# A minibinder against a Letm1 RBD domain-containing protein

The starting design is a 70-residue, two-helix minibinder that lies against a mostly helical surface of a Letm1 RBD domain-containing protein from Chaetomiaceae.

Target sequence: MAALLGLRVRSWTPGFMVRPRVRRRLEFLKVDDALLVAAGGASVLEEEELRLACTDRGVDVLGRGEGELRQVLERWLRLTDAQRLGEERREEAVRRLLLLKDTEWQG

Starting design: SKKRRIRAIRELMLELQRYLRRIKFLKRLLKKFKSSGDKKMIKIAKKRIKRIKKFAKETYKMIIILIKAQ

Predicted structure:
């Protein structure tokens, strides 16, 4: 059952498939952040969309209110702003926030 | 085993639901970009929607395969 090799079905199997998934996630978030910034930031999201966006960025959404999550997502967009950082430094910032479990930024 | 197959189906259904929600959101953003005339973002949003629709279709196919394996 290999039709979803880069997504989820194979996540139950050998770890050698983890590295391409990380690259895909980084590229996914890069495009997603650009779309959000262009649309006006976290304010354009309805609550369901906001919770999904936060979850995609590694935020624990349980027990947090909509206003709090909107502030957390705005902080993510500021900390990963490609215009401020350039693409290389942006990717390193995303890796720190997501993969190294630096949770102070979440508030 | 039957338990593992049911669990796999459940996980795929959750993943499909996430793709469908993302497509709905992206279509809302696309409408906003079209009204503002942002041609760059229109192109990016359309490309993203197409990619996620492909992932959703593959996810649905896998669910059907697992159901029919019963």
């Amino acid at each position: 059952m290999a039709a979803l090799l880069g997504l989820r079905v194979r996540s139950w199997t050998p770890g050698f498939m983890v590295r391409p998934r990380v690259r895909r996630r980084l590229e996914f978030l890069k495009v997603d952040d650009a779309l959000l910034v262009a649309a006006g930031g976290a304010s354009v999201l309805e609550e369901e969309e906001l919770r999904l966006a936060c979850t995609d960025r590694g935020v624990d959404v349980l027990g947090r209110g909509e206003g709090e999550l909107r502030q957390v997502l705005e902080r993510w967009l500021r900390l990963t702003d490609a215009q401020r950082l350039g693409e290389e430094r942006r990717e390193e910032a995303v890796r720190r926030l997501l993969l190294l479990k630096d949770t102070e930024w979440q508030g | 085993s039957k338990k593992r197959r049911i669990r796999a189906i459940r996980e795929l259904m959750l993943e499909l639901q996430r793709y469908l929600r993302r497509i709905k959101f992206l279509k809302r953003l696309l409408k906003k970009f079209k009204s503002s005339g942002d041609k760059k973002m229109i192109k990016i949003a359309k490309k993203r929607i197409k990619r996620i629709k492909k992932f959703a279709k593959e996810t649905y196919k896998m669910i059907i395969i697992l159901i029919k394996a019963q």

The binder's first helix sets Phe25 and Phe33 against hydrophobic side chains, while Arg22 and Arg28 pair with the target's Asp56 and Glu49. Its second helix rests on the target from Phe28 to Ala38.

All structures and binding effects here are model predictions, not experimental findings. Each mutant is made from, and compared with, the working design, meaning the best so far.

## Phe25Asn/Glu58Trp

This variant's engagement with the target likely fades sharply, and no reliable pose emerges. Phe25 normally sits against the target's Leu36, Leu45 and Glu49, whereas Glu58 has no steady partner. Putting small, polar asparagine on that largely hydrophobic patch is the likelier cause, though the mutations are not separated.

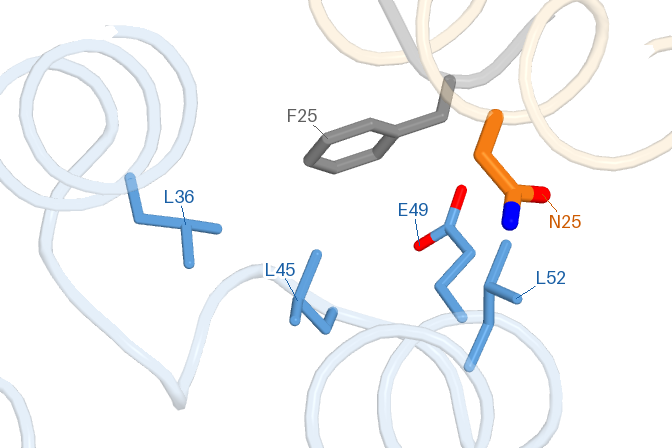
Phe25Asn near the target's Leu36, Leu45, Glu49 and Leu52, with the old side chain gray, the new one orange and target residues blue. Each close-up shows one of several predicted models, with close polar atoms joined by dashes; the discussion ignores those that don't recur across predictions.

## Ala45Lys

Predicted binding with Ala45Lys worsens greatly, leaving the binder's placement uncertain. Ala45, on the second helix, just grazes the target's Leu35. A long, charged side chain probably cannot fit beside that leucine.

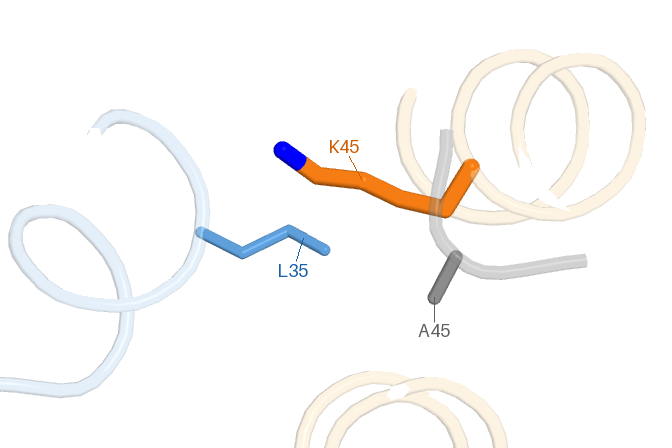
Ala45Lys beside the target's Leu35.

## Leu29Arg

Computed for Leu29Arg: weaker binding, without a dependable pose. Leu29, on the first helix, lightly touches the target's Leu35, Ala39 and Val44. This nonpolar hollow seems to suit leucine's compact shape and offers little to a charge.

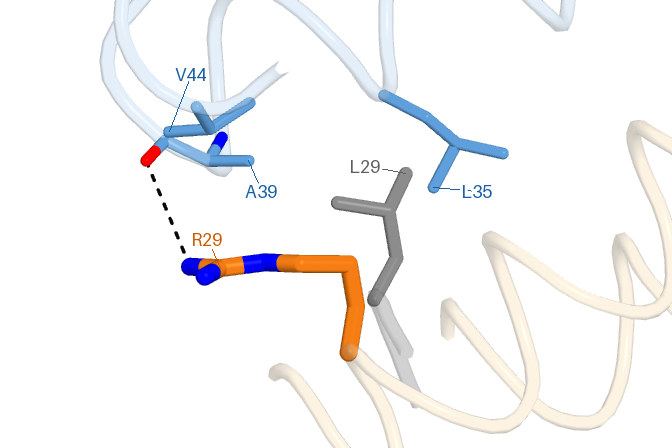
Leu29Arg with the target's Leu35, Ala39 and Val44.

## Arg28Met

Carrying Arg28Met, the binder is predicted to attach far less firmly and has no well-defined pose. Besides its salt bridge to the target's Glu49, Arg28 lies against Glu46 and hydrogen-bonds to the Val44 backbone. Methionine gives up the polar bonds and apparently supplies too little in exchange.

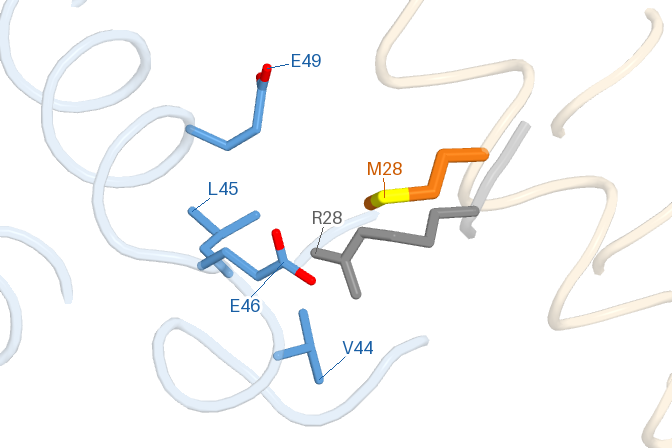
Arg28Met near the target's Val44, Leu45, Glu46 and Glu49.

## Arg28Phe/Ile65Phe

Arg28Phe/Ile65Phe is expected to leave binding about as is, and is not kept. Phe28 of the binder spreads over the target's Leu45, Glu46 and Glu49, while position 65 makes no steady contact before or after. The pose shifts, and the binder's Arg21 gains a salt bridge to the target's Asp56. Together, these gains may offset arginine's lost bonds.

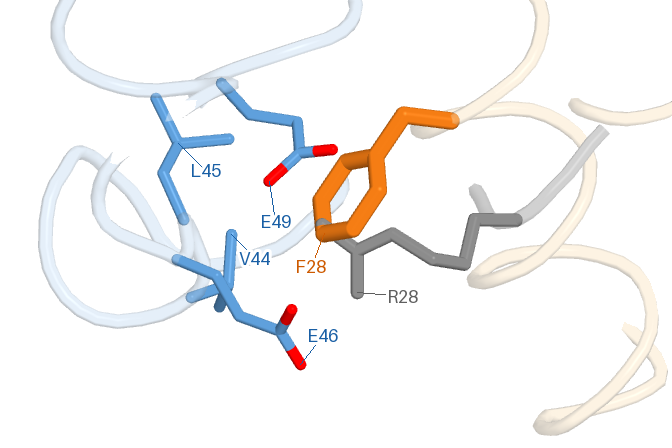
Arg28Phe near the target's Val44, Leu45, Glu46 and Glu49.

## Arg18Lys/Met41Ile

This variant's engagement likely fades, and its pose is unresolved. Arg18 lies close to the target's Arg8, and lysine preserves that like charge. Met41 rests on the target's Ala38, which shorter, branched isoleucine may struggle to reach. Either mutation could be responsible.

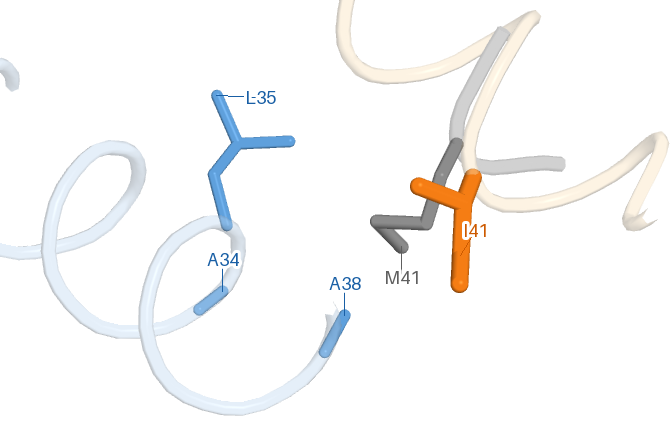
Met41Ile with the target's Ala34, Leu35 and Ala38.

## Arg21Asn/Arg22Val

Modelled binding with Arg21Asn/Arg22Val worsens greatly, with no trustworthy pose. The binder's Arg21 leans on the target's Glu48, and Arg22 covers Phe28 and Leu52 while pairing with Asp56. Both replacements are shorter and uncharged, so they probably abandon this acidic patch.

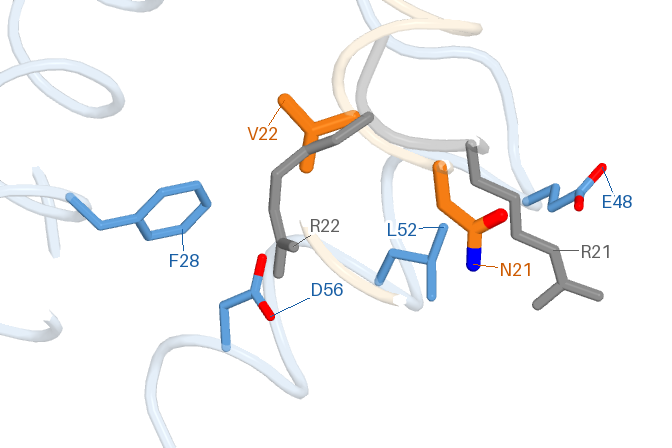
Arg21Asn/Arg22Val near the target's Phe28, Glu48, Leu52 and Asp56.

## Arg18Gln

Computed for Arg18Gln: much tighter binding. Neutral glutamine removes the positive charge near the target's Arg8 and, in a shifted pose, only brushes Leu52. With so little new contact, relief of repulsion is the most plausible explanation. This mutant becomes the working design.

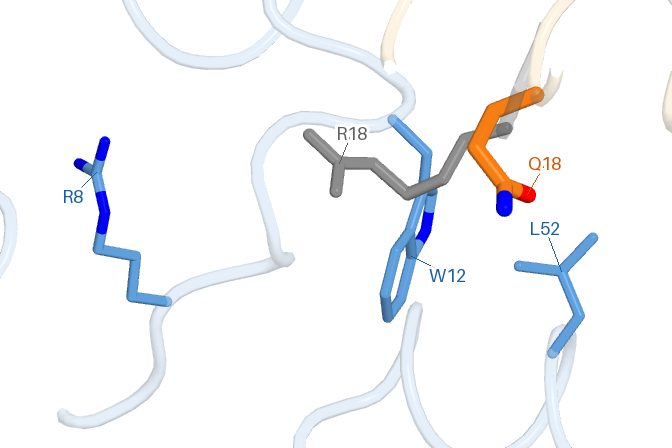
Arg18Gln with the target's Arg8, Trp12 and Leu52.

## Arg22Gln

Carrying Arg22Gln, the binder is predicted to attach far less firmly, in a different pose. Arg22 now lies on the target's Leu52 and forms a salt bridge with Asp56, but glutamine contacts only Phe28. Losing the hold on Asp56 may be what lets the binder move.

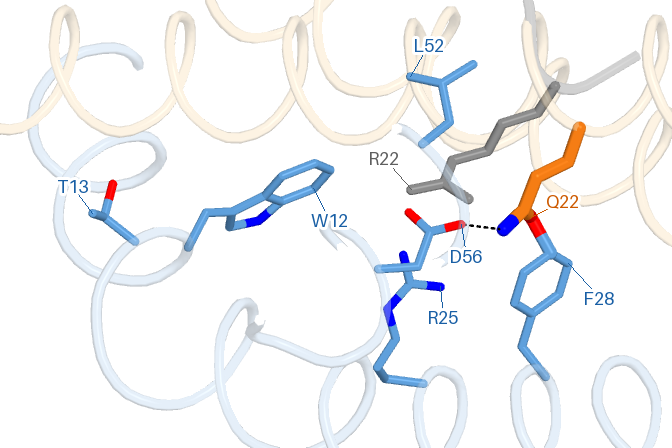
Arg22Gln among the target's Trp12, Thr13, Arg25, Phe28, Leu52 and Asp56.

## Arg28Leu

Arg28Leu is expected to weaken binding greatly. In the working design, Arg28 bonds to the target's Glu46, Glu49 and Val44 backbone. Leucine scarcely reaches Glu49, and the pose shifts. Like methionine, it seems to provide neither polar bonds nor enough surface to replace them.

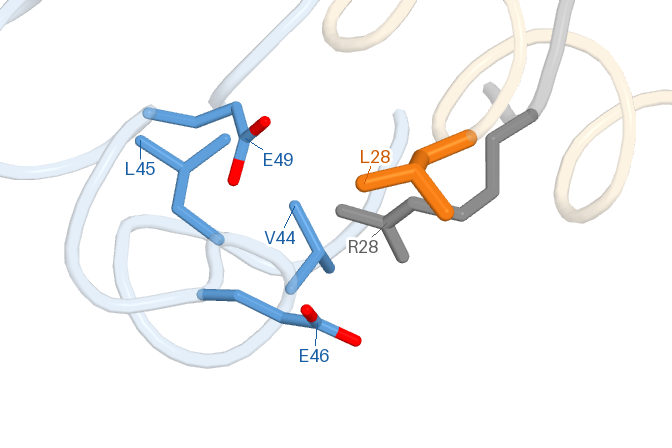
Arg28Leu near the target's Val44, Leu45, Glu46 and Glu49.

## Arg48Gln

The Arg48Gln variant's engagement likely intensifies. On the second helix, glutamine gives up arginine's salt bridge to the target's Asp32, but keeps the hydrogen bond to the Phe28 backbone and the packing on Phe28 and Val31, and adds Leu35. As the pose shifts, the binder's Ala8 and Leu12 meet the target's Trp12, and Glu11 meets Arg10. This broader fit may outweigh the lost charge pair. The mutant becomes the working design.

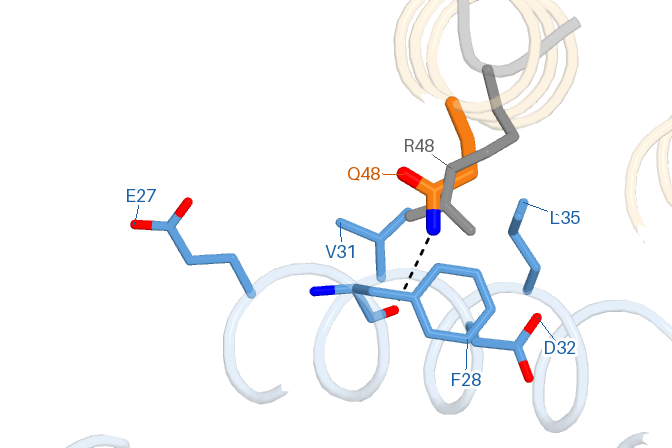
Arg48Gln with the target's Glu27, Phe28, Val31, Asp32 and Leu35.

## Gln48Leu

Predicted binding with Gln48Leu worsens. Leucine still lies on the target's Phe28 and Val31, but loses Leu35 and cannot hydrogen-bond to the backbone. Farther away, the binder's Leu12 and Glu15 lose their hold on the target's Trp12 and Arg10. Hydrophobic contact alone seems insufficient at position 48.

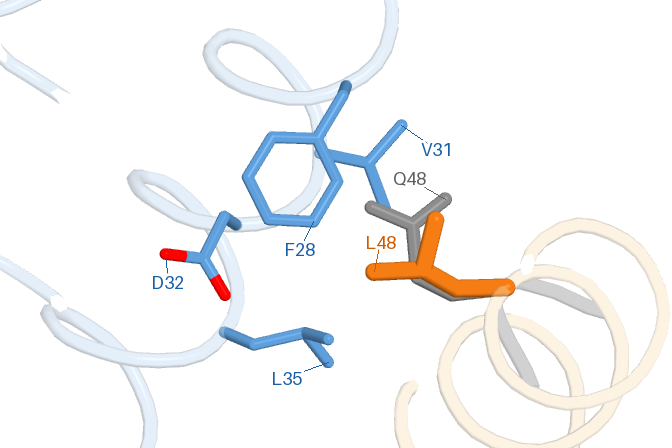
Gln48Leu with the target's Phe28, Val31, Asp32 and Leu35.

## Arg22His/Phe25Tyr

Computed for Arg22His/Phe25Tyr: essentially unaltered binding, so the pair is not kept. His22 stays on the target's Phe28 and Leu52 and trades the Asp56 salt bridge for a hydrogen bond. Tyr25 retains phenylalanine's contacts and adds a hydrogen bond to the target's Asp32. Both may be neutral, or one may cancel the other.

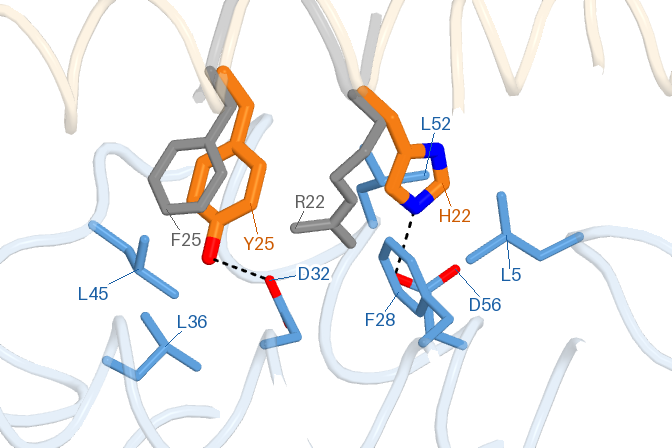
Arg22His/Phe25Tyr among the target's Leu5, Phe28, Asp32, Leu36, Leu45, Leu52 and Asp56.

## Arg28Trp

Carrying Arg28Trp, the binder is predicted to attach with about equal firmness, and the working design stands. Tryptophan loses arginine's polar bonds but covers the target's Leu45, Glu46 and Glu49, as phenylalanine does. The pose shifts, and the binder's Lys24 replaces Arg21 as the partner of the target's Glu48. A broad ring seems able to compensate where aliphatic side chains cannot.

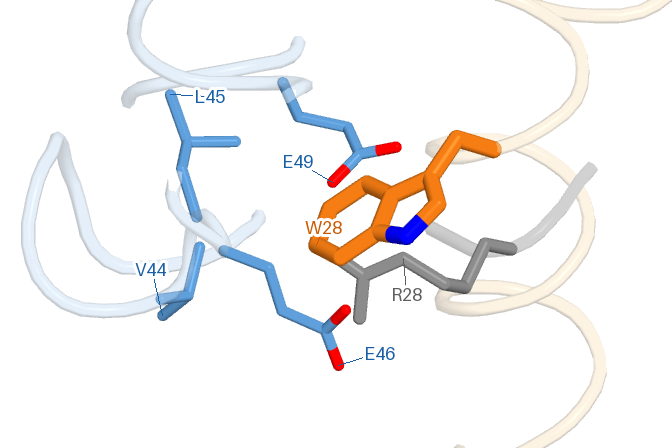
Arg28Trp near the target's Val44, Leu45, Glu46 and Glu49.

## Phe33Met

Phe33Met is expected to weaken binding greatly. Phe33 spans the target's Leu35, Ala38 and Ala39, while methionine keeps only Leu35. The alanines present a shallow surface that a flat ring probably covers better than a narrow, flexible chain.

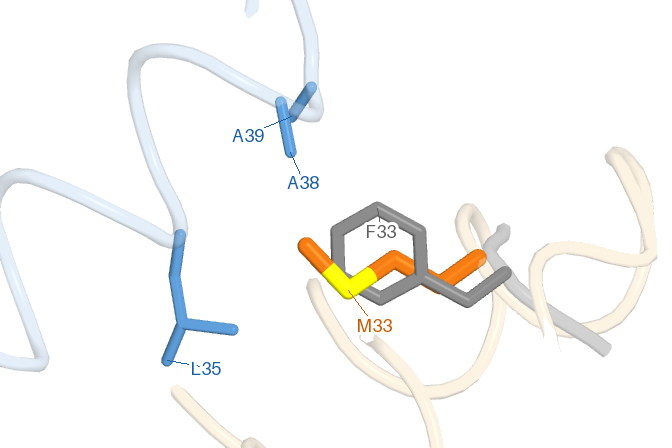
Phe33Met with the target's Leu35, Ala38 and Ala39.

## Leu12Phe

The Leu12Phe variant's engagement likely remains steady, and the mutation is not kept. Early in the first helix, Leu12 rests on the target's Arg10 and Trp12. Phenylalanine keeps Trp12 and swaps Arg10 for Met17, apparently an even exchange.

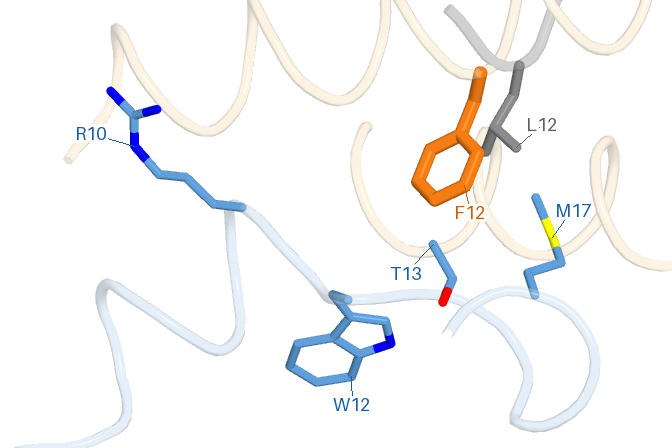
Leu12Phe near the target's Arg10, Trp12, Thr13 and Met17.

## Leu29Met

Modelled binding with Leu29Met worsens. Of leucine's light contacts with the target's Leu35, Ala39 and Val44, only Ala39 remains, and the binder's Glu15 loses its salt bridge to the target's Arg10. Since methionine is also nonpolar, shape probably matters here.

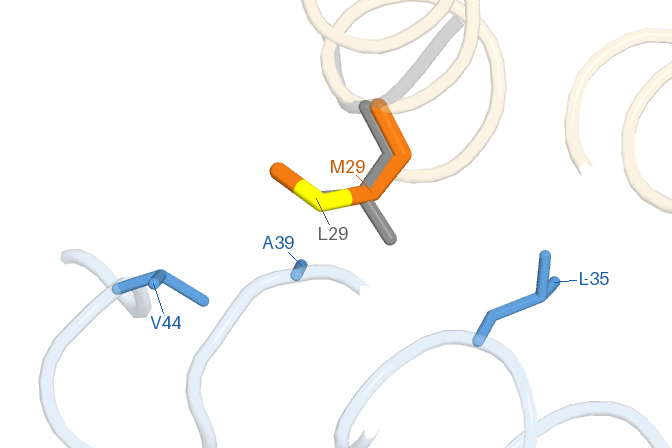
Leu29Met with the target's Leu35, Ala39 and Val44.

## Phe25Tyr/Phe55Trp

Computed for Phe25Tyr/Phe55Trp: tighter binding. Tyr25 again keeps the target's Leu36, Leu45 and Glu49 and hydrogen-bonds to Asp32. On the second helix, Trp55 extends phenylalanine's contact with the target's Arg24 to include Phe28. These additions seem to outweigh lost salt bridges to the target's Arg10 and Glu48, though neither mutation is tested alone. Both enter the working design.

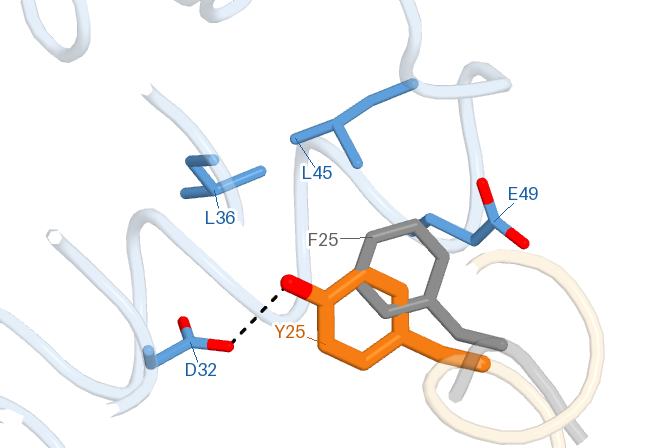
Phe25Tyr with the target's Asp32, Leu36, Leu45 and Glu49.

## Gln48Glu

Carrying Gln48Glu, the binder is predicted to attach about as firmly, and Gln48 stays. Glutamate keeps contact with the target's Val31 but loses Phe28, including the backbone hydrogen bond. Meanwhile, the binder's Arg51 gains a salt bridge and backbone hydrogen bond to the target's Glu27, which may make up the loss.

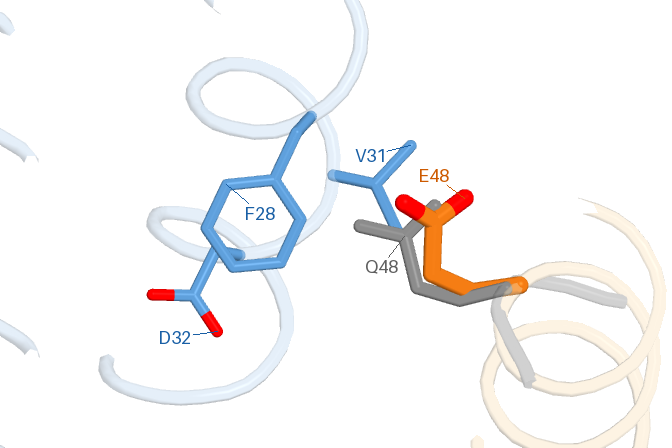
Gln48Glu with the target's Phe28, Val31 and Asp32.

## The final design

The best design overall carries Arg18Gln/Phe25Tyr/Arg48Gln/Phe55Trp. It is predicted to bind far more tightly than the starting design, with a confidently modelled interface.

Final design: SKKRRIRAIRELMLELQQYLRRIKYLKRLLKKFKSSGDKKMIKIAKKQIKRIKKWAKETYKMIIILIKAQ

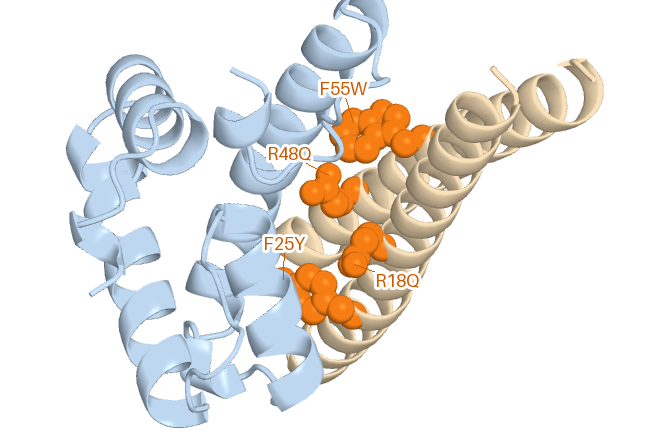
The final complex, with the target pale blue, the binder pale orange and side chains that differ from the start as orange spheres.

## What the target wants from a binder

The predictions favor aromatic rings at binder position 33, over the target's Leu35, Ala38 and Ala39, and at 25, over Leu36 and Leu45. Tyr25, which also reaches the target's Asp32, is favored together with Trp55 against its Arg24 and Phe28. Around the target's Leu35, the binder does best with Leu29 and Ala45; longer side chains fare worse.

At the acidic patches, the predictions favor a side chain at binder position 22 that bonds to the target's Asp56: arginine, or possibly histidine. Position 28, facing the target's Glu46 and Glu49, takes arginine or an aromatic ring, but methionine and leucine are best avoided.

Finally, they favor neutral, polar glutamine over arginine at binder positions 48 and 18. Position 48 bonds to the target's Phe28 backbone and tolerates glutamate better than leucine. At position 18, the thing to avoid appears to be a positive charge facing the target's Arg8.